# Editing a minibinder against a sigma-70 region 2 protein

The starting design is a 73-residue minibinder with two helices resting against its target, an RNA polymerase sigma-70 region 2 domain-containing protein from Actinomycetes.

Target: MQDQPNAELLALAHAGDQHAWQEIIDRHIRLVWAVARSHRLSPEDAADVNQAVWLILAENLTTIRNPERLSAWLATTARRESLAVLRLRGREQPVDLWDSVDEDPTPEDLVVDLDTDSHLWRAYTGLTDRCRQILHLFAFAPEMPFQQVAAAVGIPSNSLGPTRGRCLDVLRRRLARMEVVR

Starting binder: MTLREKLERRIMITKEAIESLKKQVEMKKEELAKLGPKGFKGRQTIEDIEFLKDMIEIDKRRLKRDQEELAKV

Predicted structure:
């Protein structure tokens, strides 16, 4: 009962069932705000994107061809709305930022936690914004198809695997430096 | 759809989003209590809580504005 398929929830929401609407939002709001945050939106702009995503869904309930892919549809919509906001602010994402990920000095304003398990945090926060965005989405929405993740971060689909691999290599290298070098 | 119906839909969605974001904040607070404020996950959880709280305040202002508009219709 609690684990209703998305297809049943969409049909109930189309019929005006407020409980189904709340369930759809409860299940997916984490994905929507995470996509907005991965595009470096302010909380104000993320709130605008979040509202827009749900209103667009309400207008398109009957046109979603594959309810089993509701999460991907929402991620794509959140990306489009996030990019529209960024364009209004005049902020466009750099094309090839992660190629310059070989930065040995970690900015100290990114890491303040000093416990022994904080090496991952230091290594992670020392990554480029693009690498943090990619790795965050893979960790947060692992069910999202590669093509949707690529669309969310704005790179070609066949570049996502190699890019993720390079981001993971940088992360591993930073962690190894922390463990090996005193 | 009439203006009234569009406003009512937006109000409903905003109310439900606020409730869902509040649930996210409470879940994150419980997670933080178990993790502690230090370390990778603790700091990410703190940042998530603050981000979510800011979103809730923005949605509350939007809700108030929409409800005032509905009263004029």
């Amino acid at each position: 009962m609690q684990d209703q398929p998305n297809a049943e929830l969409l049909a109930l929401a189309h019929a005006g069932d407020q409980h189904a609407w709340q369930e759809i939002i409860d299940r997916h709001i984490r994905l929507v705000w995470a996509v907005a945050r991965s595009h470096r939106l302010s909380p104000e702009d993320a709130a605008d994107v979040n509202q827009a995503v749900w209103l667009i869904l309400a207008e398109n309930l009957t046109t979603i061809r594959n309810p089993e892919r509701l999460s991907a549809w929402l991620a794509t919509t959140a990306r489009r709305e996030s990019l529209a906001v960024l364009r209004l602010r005049g902020r466009e994402q750099p094309v090839d930022l992660w190629d310059s990920v070989d930065e040995d000095p970690t900015p100290e304003d990114l890491v303040v936690d000093l416990d022994t398990d904080s090496h991952l945090w230091r290594a992670y926060t020392g990554l480029t914004d693009r690498c943090r965005q990619i790795l965050h989405l893979f960790a947060f929405a692992p069910e999202m198809p590669f093509q949707q993740v690529a669309a969310a971060v704005g790179i070609p689909s066949n570049s996502l695997g190699p890019t993720r691999g390079r981001c993971l290599d940088v992360l591993r290298r930073r962690l190894a430096r922390m463990e090996v070098v005193r | 759809m009439t203006l009234r119906e569009k406003l009512e839909r937006r109000i409903m969605i905003t109310k439900e989003a606020i409730e869902s974001l509040k649930k996210q904040v409470e879940m994150k607070k419980e997670e933080l209590a178990k993790l502690g404020p230090k370390g990778f996950k603790g700091r990410q959880t703190i940042e998530d809580i603050e981000f979510l709280k800011d979103m809730i305040e923005i949605d509350k202002r939007r809700l108030k504005r929409d409800q005032e508009e509905l009263a004029k219709v």

The binder's first helix lies along the target's W21, D26, I29, W54 and L55. Its second covers the target's W33, R37 and the stretch from P43 to D48, and also reaches W121.

All structures and binding changes here come from a prediction model, not from measurement. Each variant is compared with the baseline, the best design so far, and edits always refer to binder residues.

## R10F and I13A

What do an aromatic ring at 10 and a smaller side chain at 13 do?

Result: Predicted binding is much weaker. F10 keeps the arginine's contacts with target Q51 and L55, but A13 loses target W54 and L55. Binder R9 and M12 also lose their contacts. Lost hydrophobic packing is a plausible cause, though the edits are not tested separately.

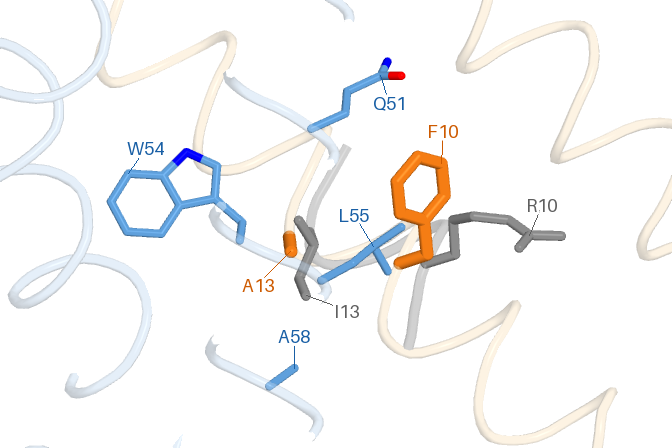
R10F and I13A near target Q51, W54 and L55, with old side chains gray, new ones orange and target residues blue. Each close-up shows one of several predicted models, with close polar atoms joined by dashes; the description keeps to bonds found in a majority of the models.

## R62N

How does a short, neutral amide compare with this second-helix arginine?

Result: The prediction is about level. R62 forms a salt bridge with target D48 and a hydrogen bond to the backbone of target A47, while N62 only grazes D48. The salt bridge seems dispensable.

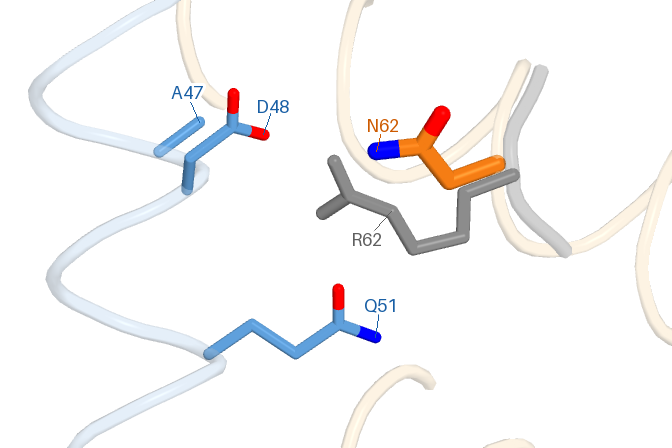
R62N with target A47, D48 and Q51.

## E47V

What happens when a second-helix glutamate becomes valine?

Result: This variant comes out far behind in the prediction. The salt bridge to target R37 disappears, and V47 merely brushes target L120. The binder shifts, loosening R9 and M12 from the target, so the charge pair may help position this design.

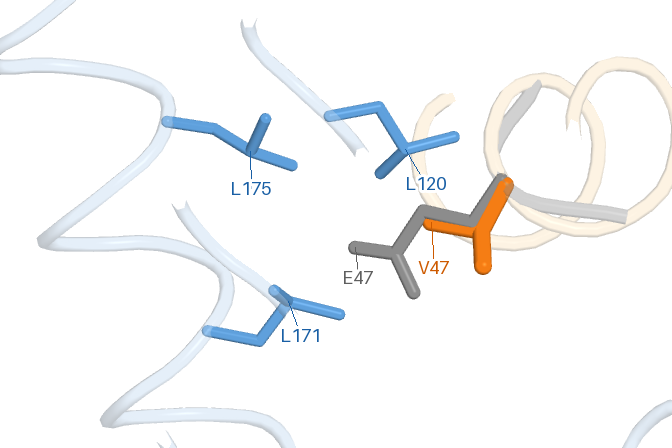
E47V near target L120, L171 and L175, with the old binder laid onto the new pose.

## M12L

Does trading methionine for leucine in the first helix matter?

Result: Predicted binding is essentially unchanged. M12 rests against target W21, whereas L12 meets target Q18. Either hydrophobic side chain appears to serve.

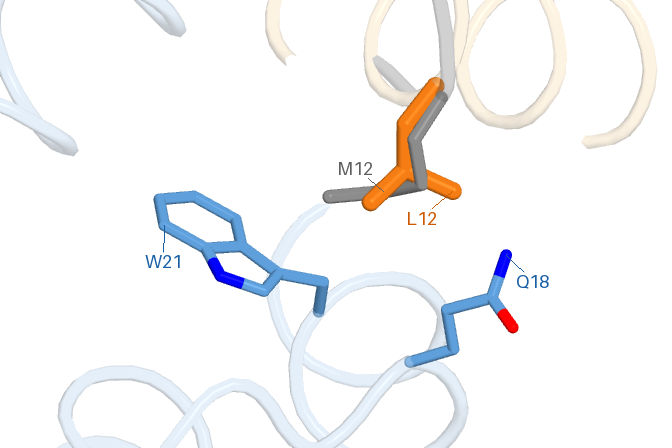
M12L with target Q18 and W21.

## F51V

How does valine fare in place of this phenylalanine?

Result: F51V is predicted to diminish binding sharply, and the model cannot place the binder reliably. F51 sits among target W33, R37, S42, P43 and A46. Valine is probably too small to fill that space.

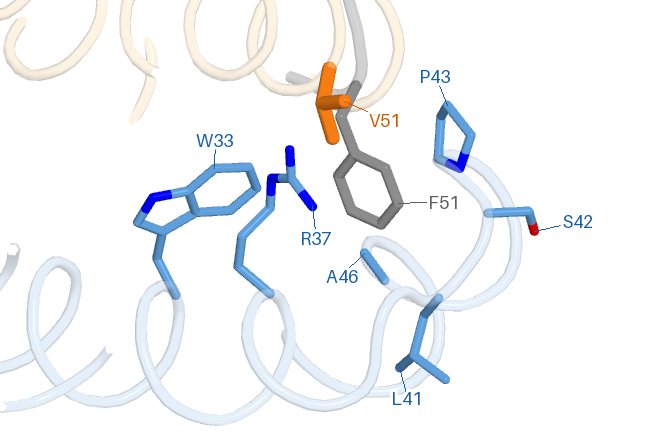
F51V among target W33, R37, L41, S42, P43 and A46.

## S20L

What if a small polar residue in the first helix becomes leucine?

Result: It scores far below the baseline, with no dependable binding pose. S20 hydrogen-bonds to target D26 and nestles beside target I29. Leucine cannot make that bond and may crowd the site.

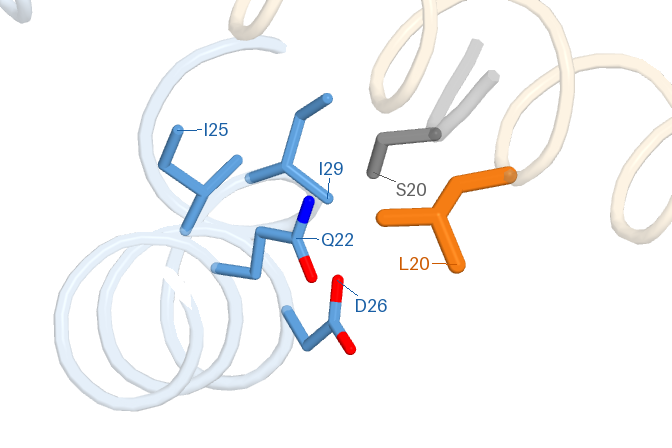
S20L with target Q22, I25, D26 and I29.

## M27F and R62Y

What does adding an aromatic residue to each helix do?

Result: The pair roughly ties with the baseline. M27 only skims target R30, and F27 finds no lasting partner. Y62 replaces the salt bridge to target D48 with a hydrogen bond, again suggesting that a neutral polar group suffices.

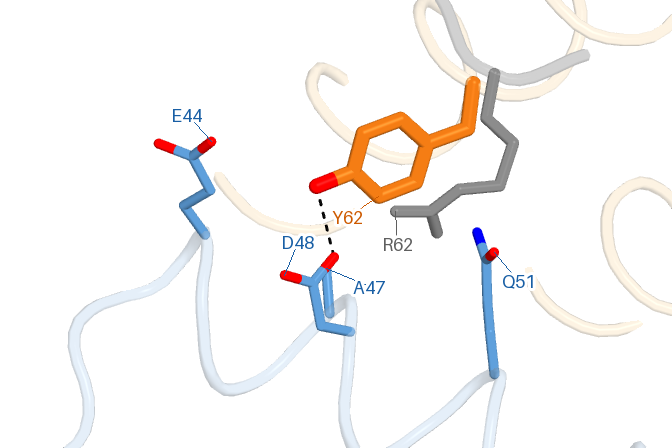
R62Y with target E44, A47, D48 and Q51.

## L21E

How does the first helix respond to glutamate in place of leucine?

Result: Predicted binding is far weaker. L21 leans on target I29, while E21 makes only glancing contact with target I29 and N50. A carboxylate is probably a poor match for that hydrophobic surface.

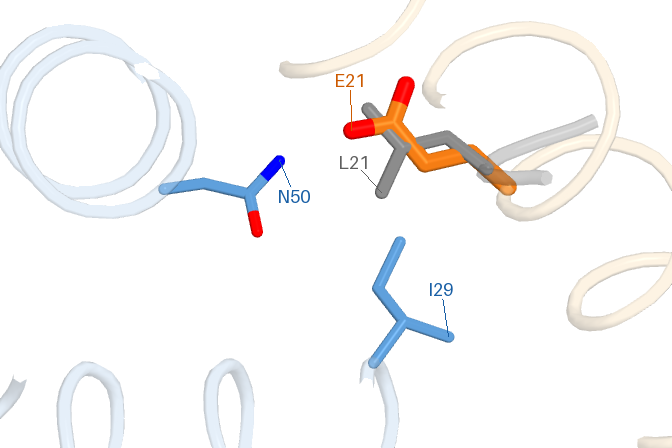
L21E with target I29 and N50.

## I13Q and K38R

What follows from glutamine at 13 and arginine in the connecting loop?

Result: The variant falls far behind, and its predicted placement is uncertain. K38 has no consistent target contact, whereas I13 lies against target W54 and L55. That makes the polar Q13 the likelier cause, although neither edit is isolated.

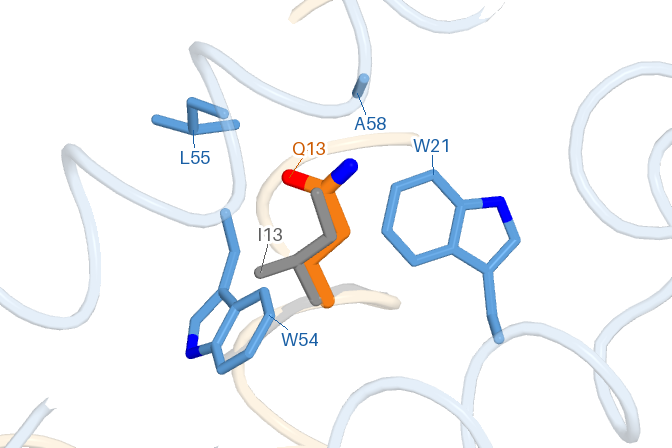
I13Q near target W21, W54, L55 and A58, with the variant laid onto the earlier design's pose.

## R62M

Where does methionine at 62 leave the design?

Result: It scores far below the baseline. M62 touches target A47 and Q51 but leaves target D48. Arginine, asparagine and tyrosine can all donate hydrogen bonds and methionine cannot, which may explain the difference, though asparagine's own contact is faint.

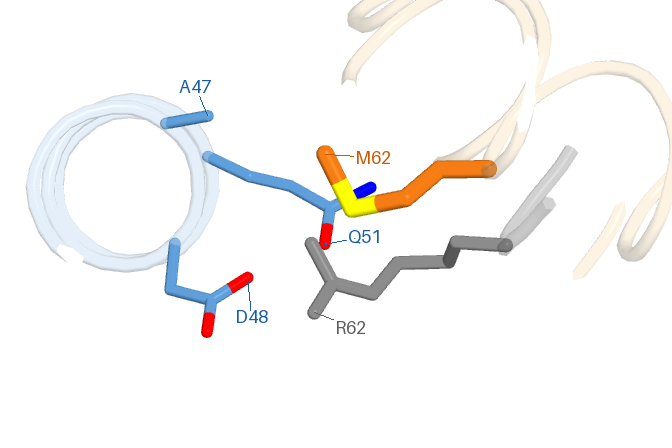
R62M with target A47, D48 and Q51.

## R43N and Q44P

What do asparagine and proline do early in the second helix?

Result: Predicted binding is weaker. Position 43 still just grazes target W121, and P44 keeps the glutamine's contact with it. Nearby, binder F40 loses target L120 and Y124. Proline may distort the helix, but the effects of the edits cannot be separated.

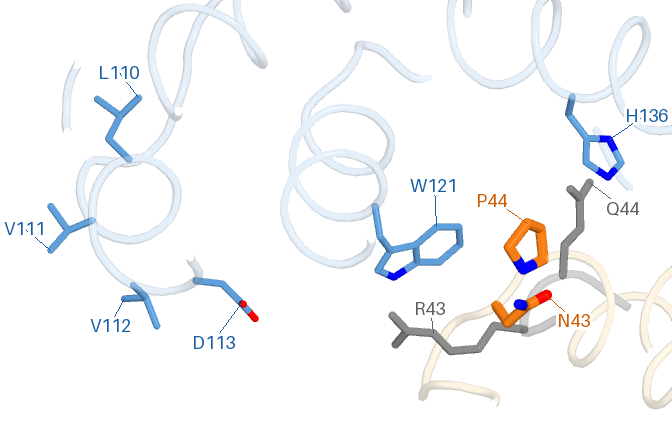
R43N and Q44P near target V112, D113 and W121.

## L21V

How does a smaller hydrophobic residue perform at 21?

Result: L21V is predicted to diminish binding greatly. Valine still touches target I29, so the contacts do not explain the drop. Together with L21E, this suggests that leucine's shape matters as well as its hydrophobicity.

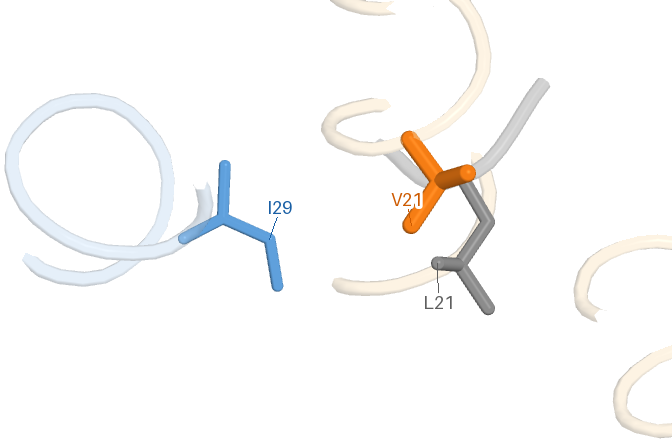
L21V with target I29.

## E16I and A71K

What happens with isoleucine in the first helix and lysine near the C-terminus?

Result: Predicted binding is stronger, and both edits enter the baseline. E16 touches target Q22 and makes a backbone hydrogen bond with it. I16 gives up that bond but spreads across target W21, Q22 and I25. Position 71 has no stable target contact either way, so the added hydrophobic packing is the likelier, though unproven, explanation.

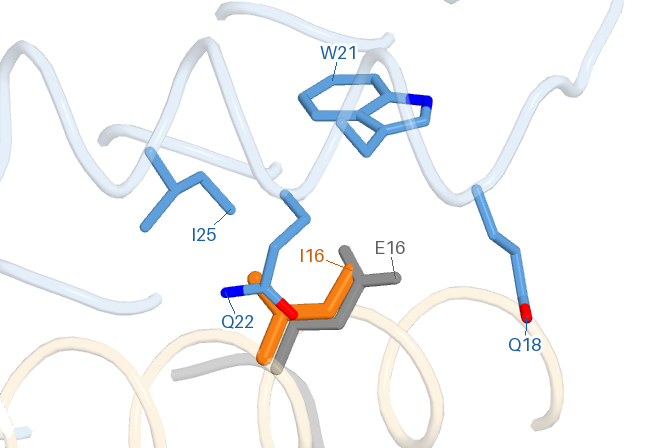
E16I with target Q18, W21, Q22 and I25.

## F40H

How does histidine compare with phenylalanine at the start of the second helix?

Result: F40H comes out ahead in the prediction and joins the baseline. F40 reaches target L120, W121 and Y124, while H40 keeps only W121. Binder Q44 loses that tryptophan, and binder M55 gains contact with target A47. These changes offer no clear reason for the improvement.

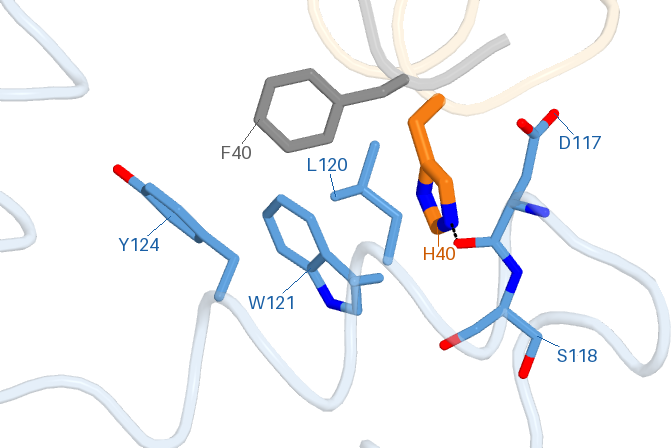
F40H with target D117, L120, W121 and Y124.

## Q24F

What does an aromatic ring do in place of this first-helix glutamine?

Result: Predicted binding holds about steady, so Q24 stays. The glutamine lies against target I29 and R30, and the ring against target R30 and W33. Binder M27 gains target R30 while binder D48 loses target F140, perhaps an even trade.

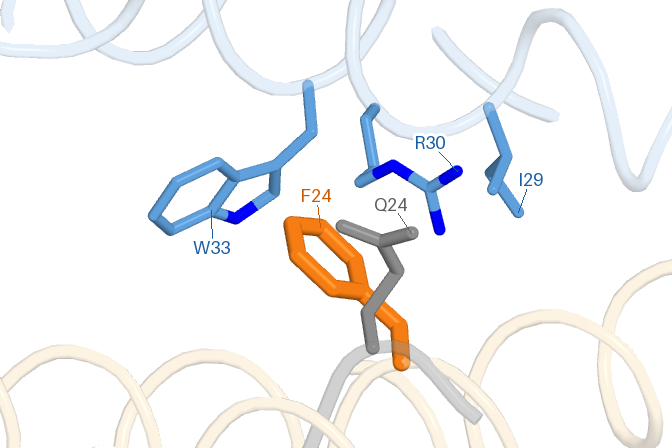
Q24F with target I29, R30 and W33.

## T14N and Q24F

What if that same ring is paired with asparagine at 14?

Result: The pair scores about level and is not kept. N14 loses the threonine's hydrogen bond to target Q51, and F24 again meets target R30 and W33. Binder M27 and K28 reach target E143, and K28 hydrogen-bonds to the backbone of target F140. These additions may offset the lost bond, or it may matter little.

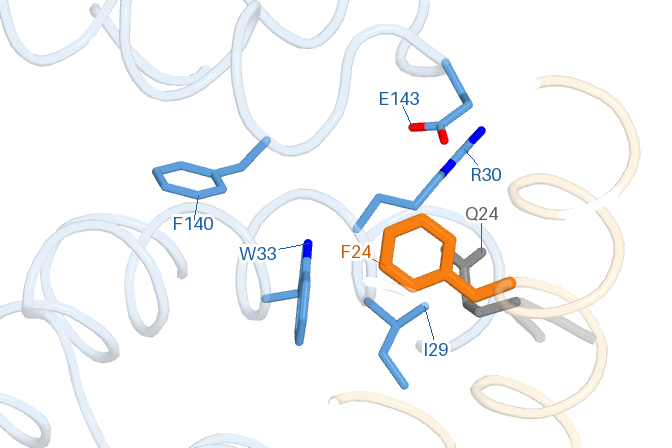
Q24F with target I29, R30, W33, F140 and E143.

## What this target wants

The best design carries E16I, A71K and F40H. Its predicted binding is much stronger than the starting design's, with a confidently modelled interface.

Final binder: MTLREKLERRIMITKIAIESLKKQVEMKKEELAKLGPKGHKGRQTIEDIEFLKDMIEIDKRRLKRDQEELKKV

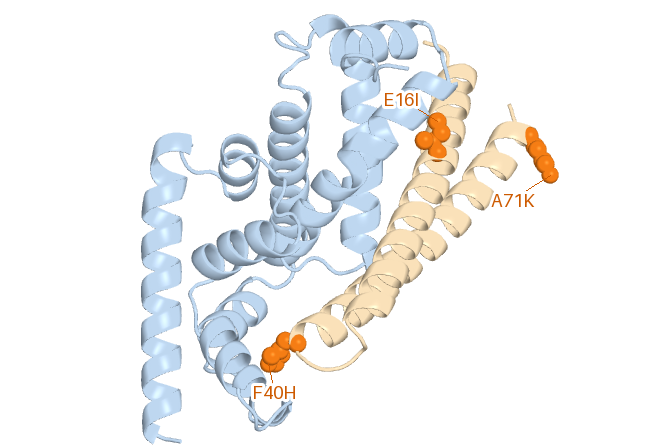
The final complex, with the target pale blue, the binder pale orange and side chains that differ from the start as orange spheres.

On the first helix, the predictions favor hydrophobic side chains: leucine at 21 against target I29 and, judging from paired edits, isoleucines at 13 by target W54 and at 16 by target W21 and I25. Small, polar S20 suits target D26. Positions 12 and 24 allow some variation.

On the second helix, they favor a large ring at 51 between target W33 and P43, a hydrogen-bond donor at 62 near target D48, and histidine over phenylalanine at 40. Glutamate is preferred to valine at 47, although in the final model it is binder D48 that pairs with target R37.

The predictions argue against shrinking binder positions 21 or 51, putting glutamate at 21, or placing leucine at 20 or methionine at 62. More tentatively, they also disfavor alanine or glutamine at 13 and proline at 44.